Client: The target is the DUF6881 domain-containing protein from Amycolatopsis: MPSYKKVIWHHDYPDQPVLLYSETGDDGYETRKVDLYRDGRQDYADESTSIGTTFLGQEPEPALEEIAADAAFTLFVIDADEFEAVWRSALRSHRPQMSSDEVHG

The starting minibinder is: PPRRPRRMSKTLKLKIDDEDVILDLEVERDDDGVTIDATLTDPDGEEYDLDIDVDFGTGERDIVVELPYEEVFFYIARLISGVYLIPR

In silico complex, binder last:
Amino acid sequence: MPSYKKVIWHHDYPDQPVLLYSETGDDGYETRKVDLYRDGRQDYADESTSIGTTFLGQEPEPALEEIAADAAFTLFVIDADEFEAVWRSALRSHRPQMSSDEVHG
Amino acid sequence: PPRRPRRMSKTLKLKIDDEDVILDLEVERDDDGVTIDATLTDPDGEEYDLDIDVDFGTGERDIVVELPYEEVFFYIARLISGVYLIPR
Repeated sequence: MPSYKKVIWHHDYPDQPVLLYSETGDDGYETRKVDLYRDGRQDYADESTSIGTTFLGQEPEPALEEIAADAAFTLFVIDADEFEAVWRSALRSHRPQMSSDEVHG
Repeated sequence: PPRRPRRMSKTLKLKIDDEDVILDLEVERDDDGVTIDATLTDPDGEEYDLDIDVDFGTGERDIVVELPYEEVFFYIARLISGVYLIPR
């Protein structure tokens, strides 16, 4: 079963993300990710797509307690519904090509 | 099931301290580790090579840090294990 987390990354760099959402598979590798920036940009990645400078990590993530022990991060374990809302928002922010009236299932 | 080796290439156009730089990435991953060969091109067209090797078995990370733009490390660290690899 995938797991979901939200991490606040505390730093003063203007061009690095400040809020990191991730979906992680049972093998410890990220499967989806959304990076949020100070200006409201929402870049995302999955196994086939990487937007901007947002990539799925190439090695397994550290244990949650290691992340939580680092003062640079504030960690929240979240549910799938919260992740999905952020994921869909990120996708919408990069899809201006069609009106809703012309989208067919 | 065993992981397949993975290879990725990407070019990033970055703005660091109001300077435009280009970071070209070549990444190769297998069950034993990750290798990143990267080239940073500064605004004057000068190129700087970066070599990153991570060994999953030992946990060792070999990172070369002679760049005019230290922030480039954040992009490399985010590629390896997300933000959590960033040196402290």

Consultant: Every structure and binding effect discussed here is computed, and none is measured.

Client: What happens with L14->F/V34->A/E71->P/Y75->F? Binder L14 grazes target T53 and V34 lies against Q58. On the binder's helix, E71 meets target Y13, while Y75 touches T53 and hydrogen-bonds to Q16.

Consultant: The mutant is a poorer predicted binder, with no reliable placement on the target. Proline may disturb the helix, and phenylalanine lacks tyrosine's hydrogen-bonding hydroxyl, but neither mutation can be singled out.

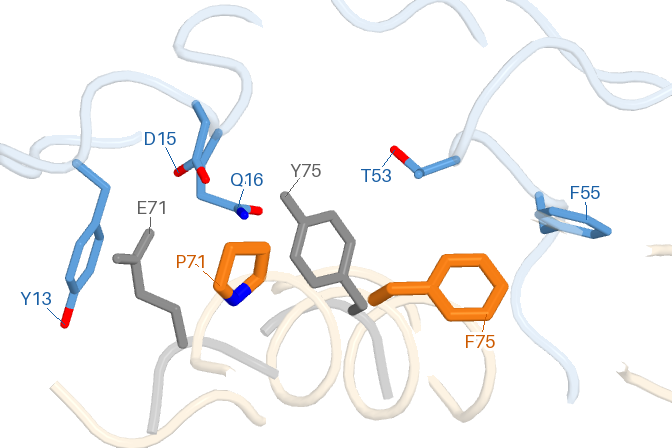
Y75->F and E71->P near target Y13, Q16 and T53, with old side chains gray, new ones orange and target residues blue. Each close-up shows one of several predicted models, with close polar atoms joined by dashes; the text follows the consensus of the predictions, so the two can differ.

Client: And I80->V/I86->V? Helix residue I80 rests on target E59 and makes backbone hydrogen bonds with Q58 and E59. Loop residue I86 leans on target W9.

Consultant: These are predicted to be tolerated. V80 keeps the same contacts, probably because backbone bonds ask little of the side chain. V86 leaves W9 and only brushes target D70. The starting design remains the running best.

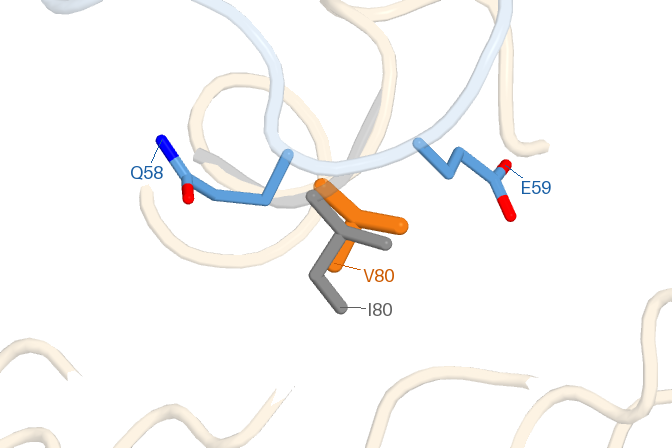
I80->V beside target Q58 and E59.

Client: What about K15->M/R78->K? Strand residue K15 hardly reaches target D15. R78, on the helix, forms a salt bridge with target D35, hydrogen-bonds to Q16, Y37 and T53, and lies against P17.

Consultant: Predicted binding is essentially unchanged. M15 stays peripheral. K78 gives up Q16 and P17 but holds D35, Y37 and T53, suggesting that a positive charge does much of the work here.

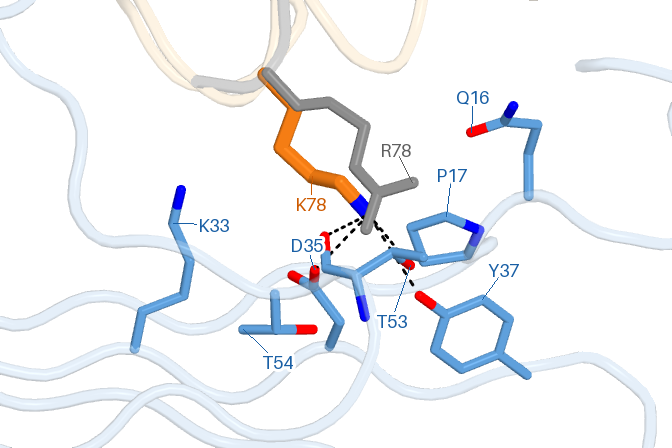
R78->K among target Q16, D35, Y37 and T53.

Client: How does L12->F/L79->N fare? Both leucines sit on target F55. L12, on the first strand, also touches T53, and helix residue L79 contacts Q58, partly through a backbone hydrogen bond.

Consultant: The pair is predicted to be damaging, and no dependable complex emerges. Polar asparagine is probably a poor partner for F55, though the bulkier ring at binder position 12 could also contribute.

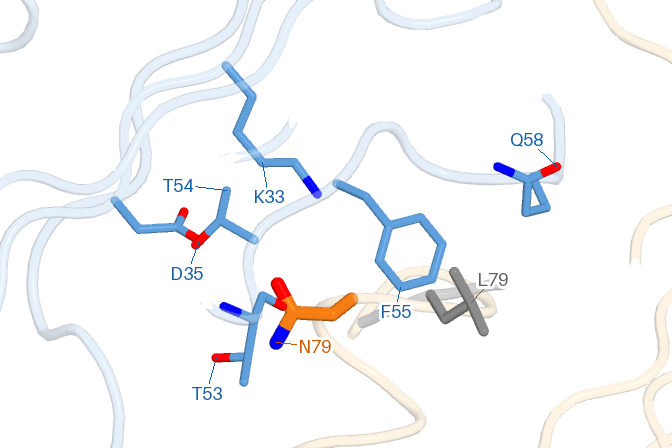
L79->N near target T53, F55 and Q58.

Client: Take R6->K/Y84->R. Strand residue R6 has no lasting contact, while loop residue Y84 spreads over target K5, V7, P62, I67 and F73.

Consultant: The prediction hardly moves. K6 skims target E47. R84 keeps P62 and forms salt bridges with target E59 and E66, which may compensate for the lost nonpolar packing.

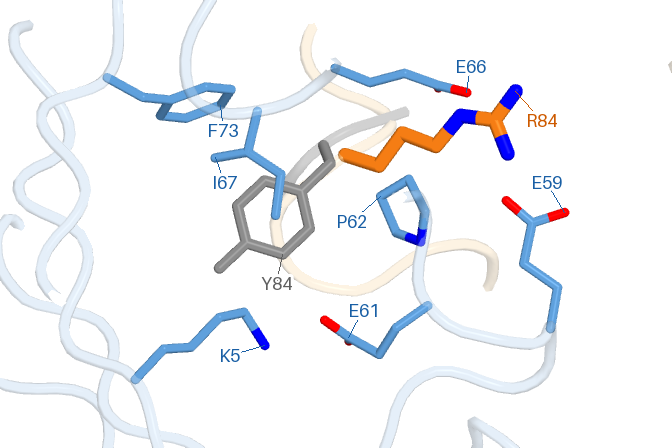
Y84->R with target E59, P62, E66 and F73.

Client: What of R6->T/F56->R/L79->N/S81->Q? R6 is free and L79 sits on target F55 and Q58. Loop residue F56 and helix residue S81 both touch target E59, the serine with a hydrogen bond.

Consultant: This is a poorer predicted binder, whose position on the target is uncertain. L79->N recurs, adding to the suspicion that F55 needs a hydrophobic neighbor, although the mutations around E59 may matter too.

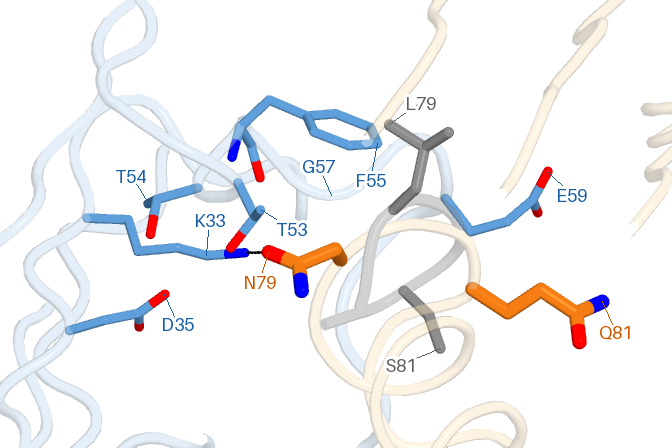
L79->N and S81->Q near target F55, G57 and E59.

Client: And R6->L/E71->M, replacing the unengaged arginine and the glutamate against target Y13?

Consultant: Both together are predicted to be tolerated. L6 just reaches target Q58, and M71 still lies on Y13, so that contact apparently needs no charge. The starting design is still the running best.

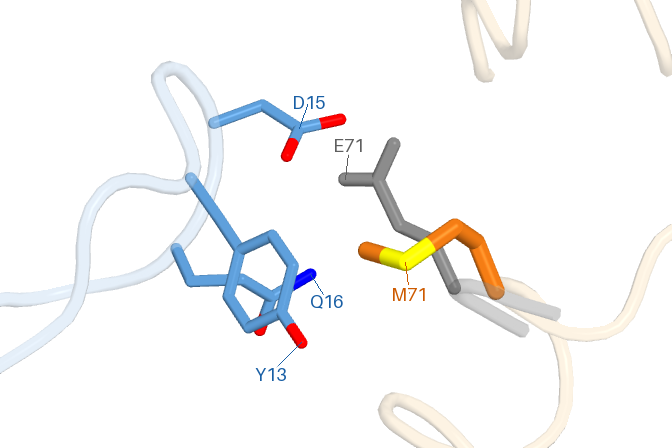
E71->M beside target Y13, D15 and Q16.

Client: What does I80->L/Y84->P do? I80 lies along target Q58 and E59, and Y84 covers the patch around V7, P62, I67 and F73.

Consultant: It gives a far better predicted binder and becomes the running best. L80 keeps isoleucine's contacts, while P84 settles against target W9 and F73. Nearby, binder S81 gains target P62, V83 gains I67, and the G82 backbone hydrogen-bonds to K33. Proline may hold the loop in a shape that fits, and leucine generally suits helices, but their shares are unresolved.

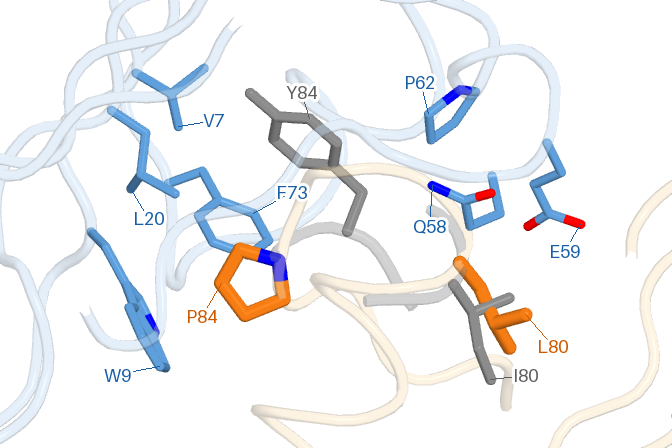
Y84->P and I80->L with target W9, Q58, E59 and F73.

Client: On that background, what about R29->L/F74->I/R78->K/V83->I? Strand residue R29 touches target Y29 and Q58, helix residue F74 meets W9 and Y13, R78 pairs with D35, and loop residue V83 contacts I67 and F73.

Consultant: The combination is predicted to be damaging. L29 loses target Y29, K78 keeps D35 but drops Q16 and P17, and I83 trades I67 for K5. I74 retains its aromatic partners. Since lysine at 78 is tolerated earlier, the cost may lie elsewhere or in the combination.

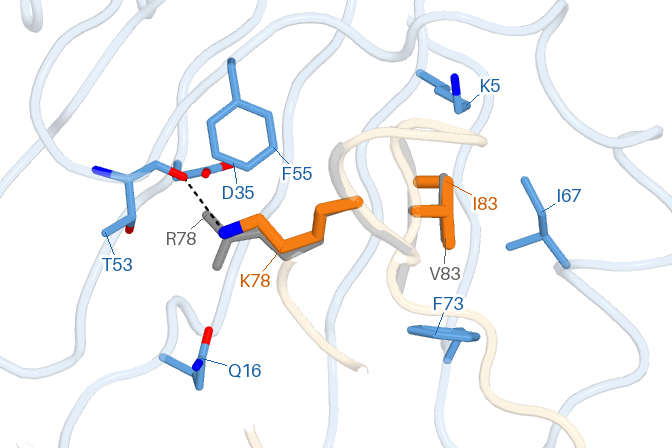
R78->K and V83->I with target K5, D35, T53 and F73.

Client: And R29->F/R78->Q? These replace the arginine on target Y29 and Q58 and the one bonded to D35, Q16 and T53.

Consultant: That makes a poorer predicted binder. F29 scarcely meets Q58, and Q78 has only glancing contacts. Losing the salt bridge to D35 is a plausible cause, but binder R29 is also missing, as in the previous mutant.

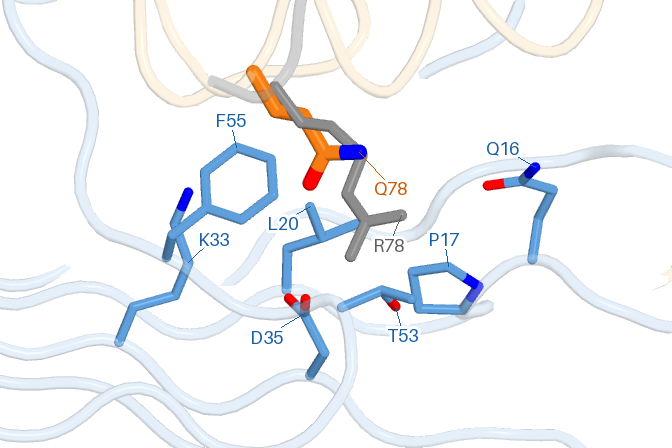
R78->Q near target Q16, K33, D35 and T53.

Client: How about F74->Y/P84->Y? F74 rests on target W9 and Y13, and P84 on W9 and F73.

Consultant: The prediction is that these are damaging. Y74 keeps the same partners and Y84 regains its broad patch, but binder S81 loses target P62 and G82 loses its bond to K33. This supports the idea that proline arranges the loop, though the added hydroxyl at 74 could also cost something.

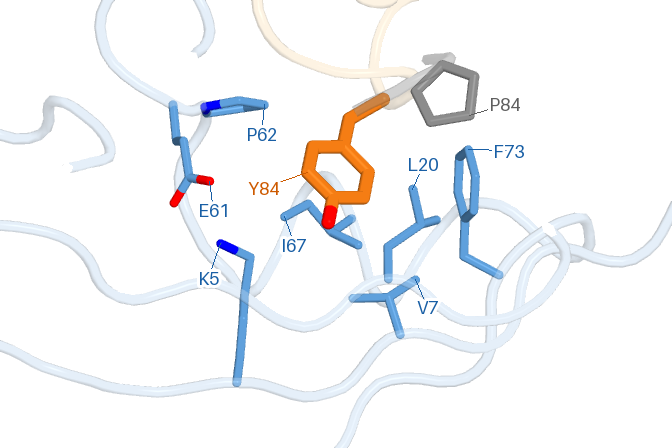
P84->Y with target V7, P62, I67 and F73.

Client: What follows from E71->M/V83->Y? E71 touches target Y13, and V83 touches I67 and F73.

Consultant: The mutant is neither a better nor a poorer predicted binder, so it is not carried forward. M71 keeps Y13. Y83 reaches across target V7, L20, P62 and I67 and hydrogen-bonds to S22, yet the wider contact brings no evident gain.

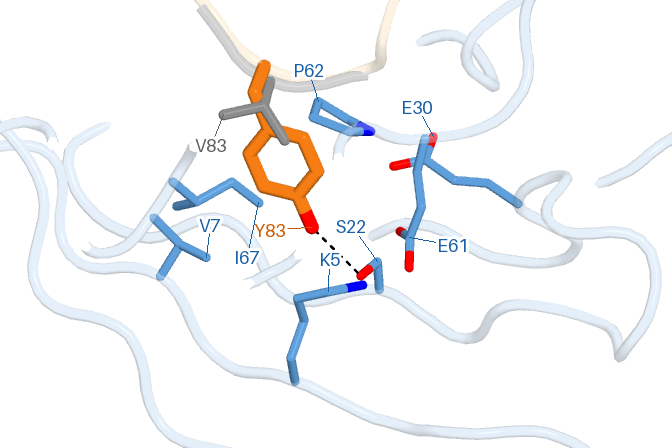
V83->Y near target V7, S22, P62 and I67.

Client: Consider K15->H/Y75->M/L80->Q/L85->F. K15 grazes target D15, Y75 engages Q16 and T53, L80 lies along Q58 and E59, and loop residue L85 contacts P62, D70 and F73.

Consultant: Here the result is a poorer predicted binder. H15 remains marginal, M75 loses Q16, and F85 loses D70. Q80 adds a hydrogen bond to E59, which seemingly cannot make up for weaker contacts elsewhere.

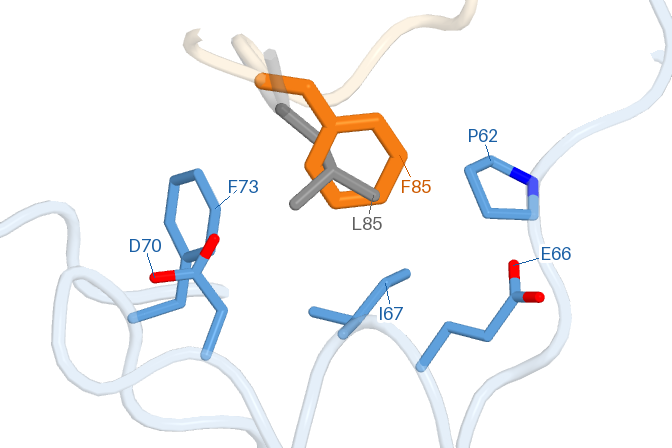
L85->F beside target P62, D70 and F73.

Client: What about V27->S/V65->G/L79->F/V83->Y? Strand residue V27 brushes target Q58, and loop residue V65 has no stable contact. L79 sits on F55 and Q58, and V83 on I67 and F73.

Consultant: This set is predicted to be strongly advantageous and becomes the running best. S27 hydrogen-bonds to target Q58, F79 keeps leucine's partners while offering F55 an aromatic ring, and Y83 again reaches S22. G65 stays off the interface. Since Y83 brings no gain alongside M71, S27 and F79 are likelier contributors, though neither is isolated.

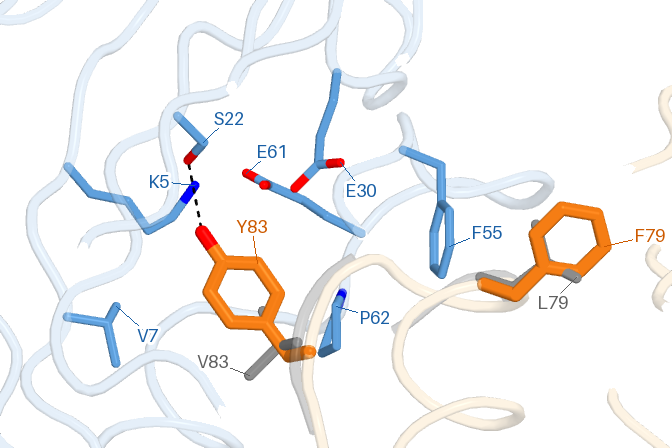
V83->Y and L79->F with target V7, S22, F55 and P62.

Client: From there, what does P1->N/F56->W/Y83->V/L85->S do? Terminal P1 is free, and F56 touches target E59 and P60. Y83 spans the patch by S22, while L85 meets P62, E66, D70 and F73.

Consultant: It is predicted to be tolerated, leaving the running best in place. N1 stays free, and W56 adds a hydrogen bond to E59. V83 keeps only P62 and S85 only F73. Either those larger side chains are dispensable or tryptophan offsets their loss.

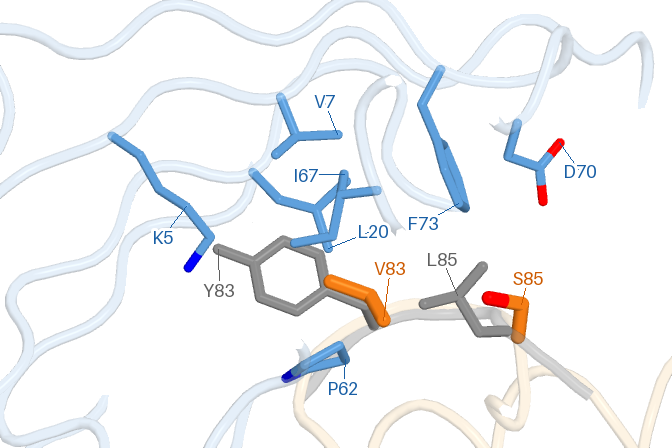
Y83->V and L85->S near target V7, P62, D70 and F73.

Client: And K10->P/R61->L/Y75->H/P84->Q? On the strands, K10 hydrogen-bonds to the target backbone at S50 and G52, and R61 forms a salt bridge with E59. Y75 lies on Q16 and T53, and P84 on W9 and F73.

Consultant: The mutant is a far poorer predicted binder, with no trustworthy binding arrangement. It removes both positive side chains and the loop proline, and puts a proline in a strand, so several causes are plausible.

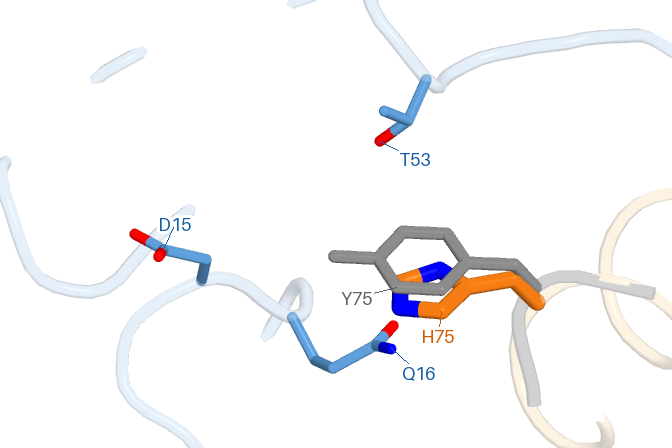
Y75->H, laid onto the earlier design's pose, near target D15, Q16 and T53.

Client: What happens with E71->P/S81->P/Y83->I/P84->Y? E71 now touches target Y13 and hydrogen-bonds to Q16, S81 meets E59 and P62, Y83 bonds to S22, and P84 rests on W9 and F73.

Consultant: These are predicted to be severely damaging. P71 leaves the target, P81 loses P62, and I83 shifts to W9 and F73. Y84 spreads widely, but binder G82 again loses its bond to target K33. Prolines in the helix, together with none at 84, probably misalign this stretch.

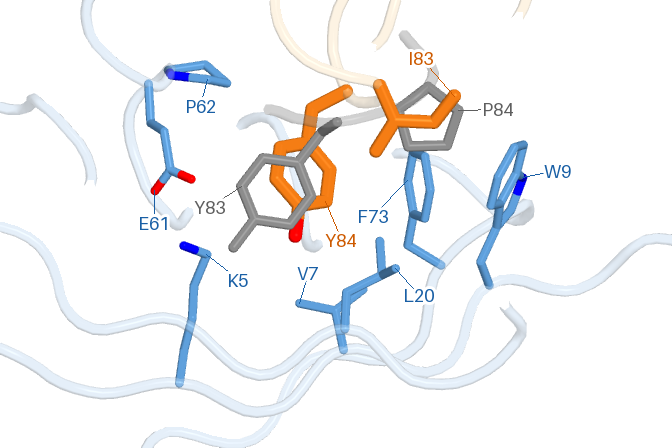
Y83->I and P84->Y with target V7, W9, P62 and F73.

Client: How does R6->E/S27->P/E71->P/F79->I compare? R6 now forms a salt bridge with target E47, S27 bonds to Q58, E71 engages Y13 and Q16, and F79 lies on F55 and Q58.

Consultant: It is a much poorer predicted binder. E6 loses E47, as expected of like charges, and P27 loses the bond to Q58. P71 keeps only Y13, and I79 no longer packs against Q58, though its backbone bond survives. The looser hold on Q58 and the helix proline are both reasonable suspects.

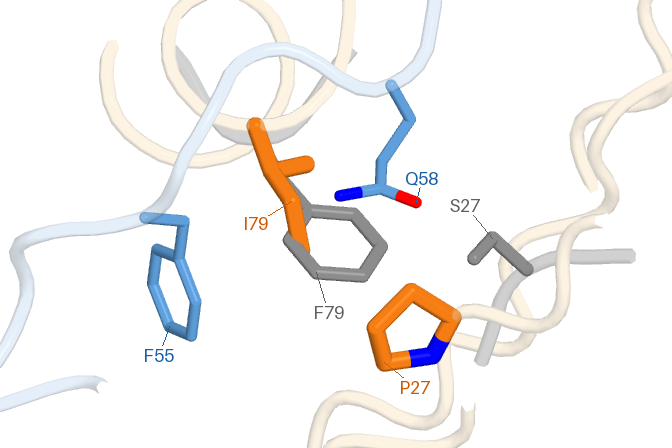
F79->I and S27->P beside target F55 and Q58.

Client: And L12->F/S27->E/P84->G/L85->E? L12 touches target T53 and F55, S27 bonds to Q58, P84 meets W9 and F73, and L85 lies among P62, E66, D70 and F73.

Consultant: The set is predicted to be highly damaging. F12 loses T53, E27 loses the hydrogen bond, and G84 and E85 barely reach the target. Binder R61 also loses its salt bridge to target E59. Glycine probably loosens the loop, while glutamate may be repelled by target E66 and D70.

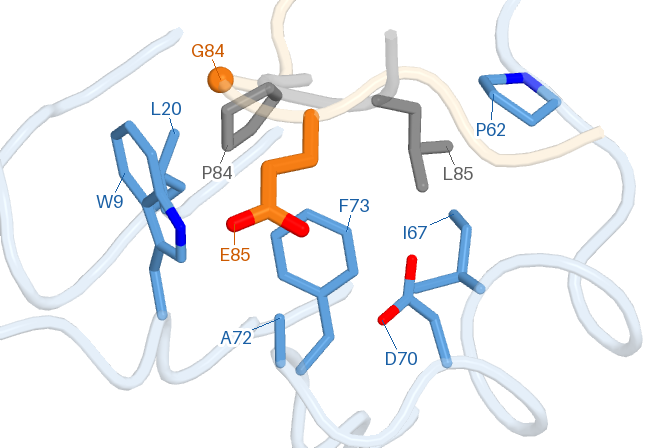
L85->E and P84->G near target W9, D70 and F73.

Client: Which design comes out best overall?

Consultant: The one carrying V27->S/V65->G/L79->F/I80->L/V83->Y/Y84->P, a far better predicted binder than the start, with a confidently modelled interface: PPRRPRRMSKTLKLKIDDEDVILDLESERDDDGVTIDATLTDPDGEEYDLDIDVDFGTGERDIVGELPYEEVFFYIARFLSGYPLIPR

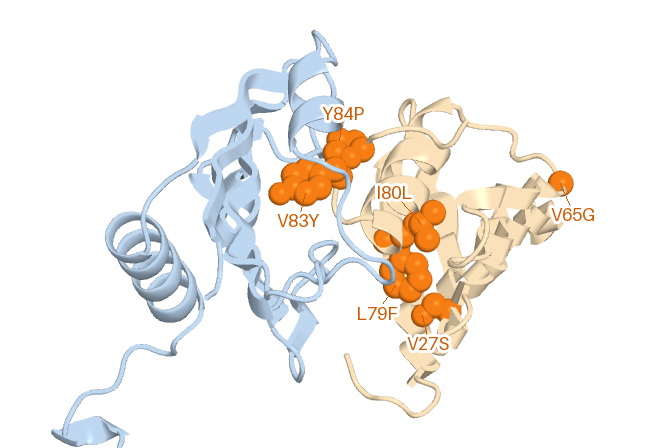
The whole final complex, with the target pale blue, the binder pale orange and side chains that differ from the start as orange spheres.

Client: So what does this target want from a binder?

Consultant: The predictions favor an intact helix that presents a positive side chain at 78 to target D35, aromatics at 74 and 75 to W9, Y13 and Q16, and a large hydrophobic residue at 79 to F55. The backbone of binder F79 and L80 pairs with target Q58 and E59. Around it, the favored design has leucine at 12 against F55, serine at 27 and arginine at 29 toward Q58, and arginine at 61 toward E59. In the following loop, the predictions favor proline at 84 against W9 and F73, while 83 accepts valine or tyrosine.

They disfavor prolines in the helix or strands, asparagine at 79, an uncharged residue at 78, and glutamate at 85 near the target's acidic residues. Because the mutations come in groups, these preferences remain inferences.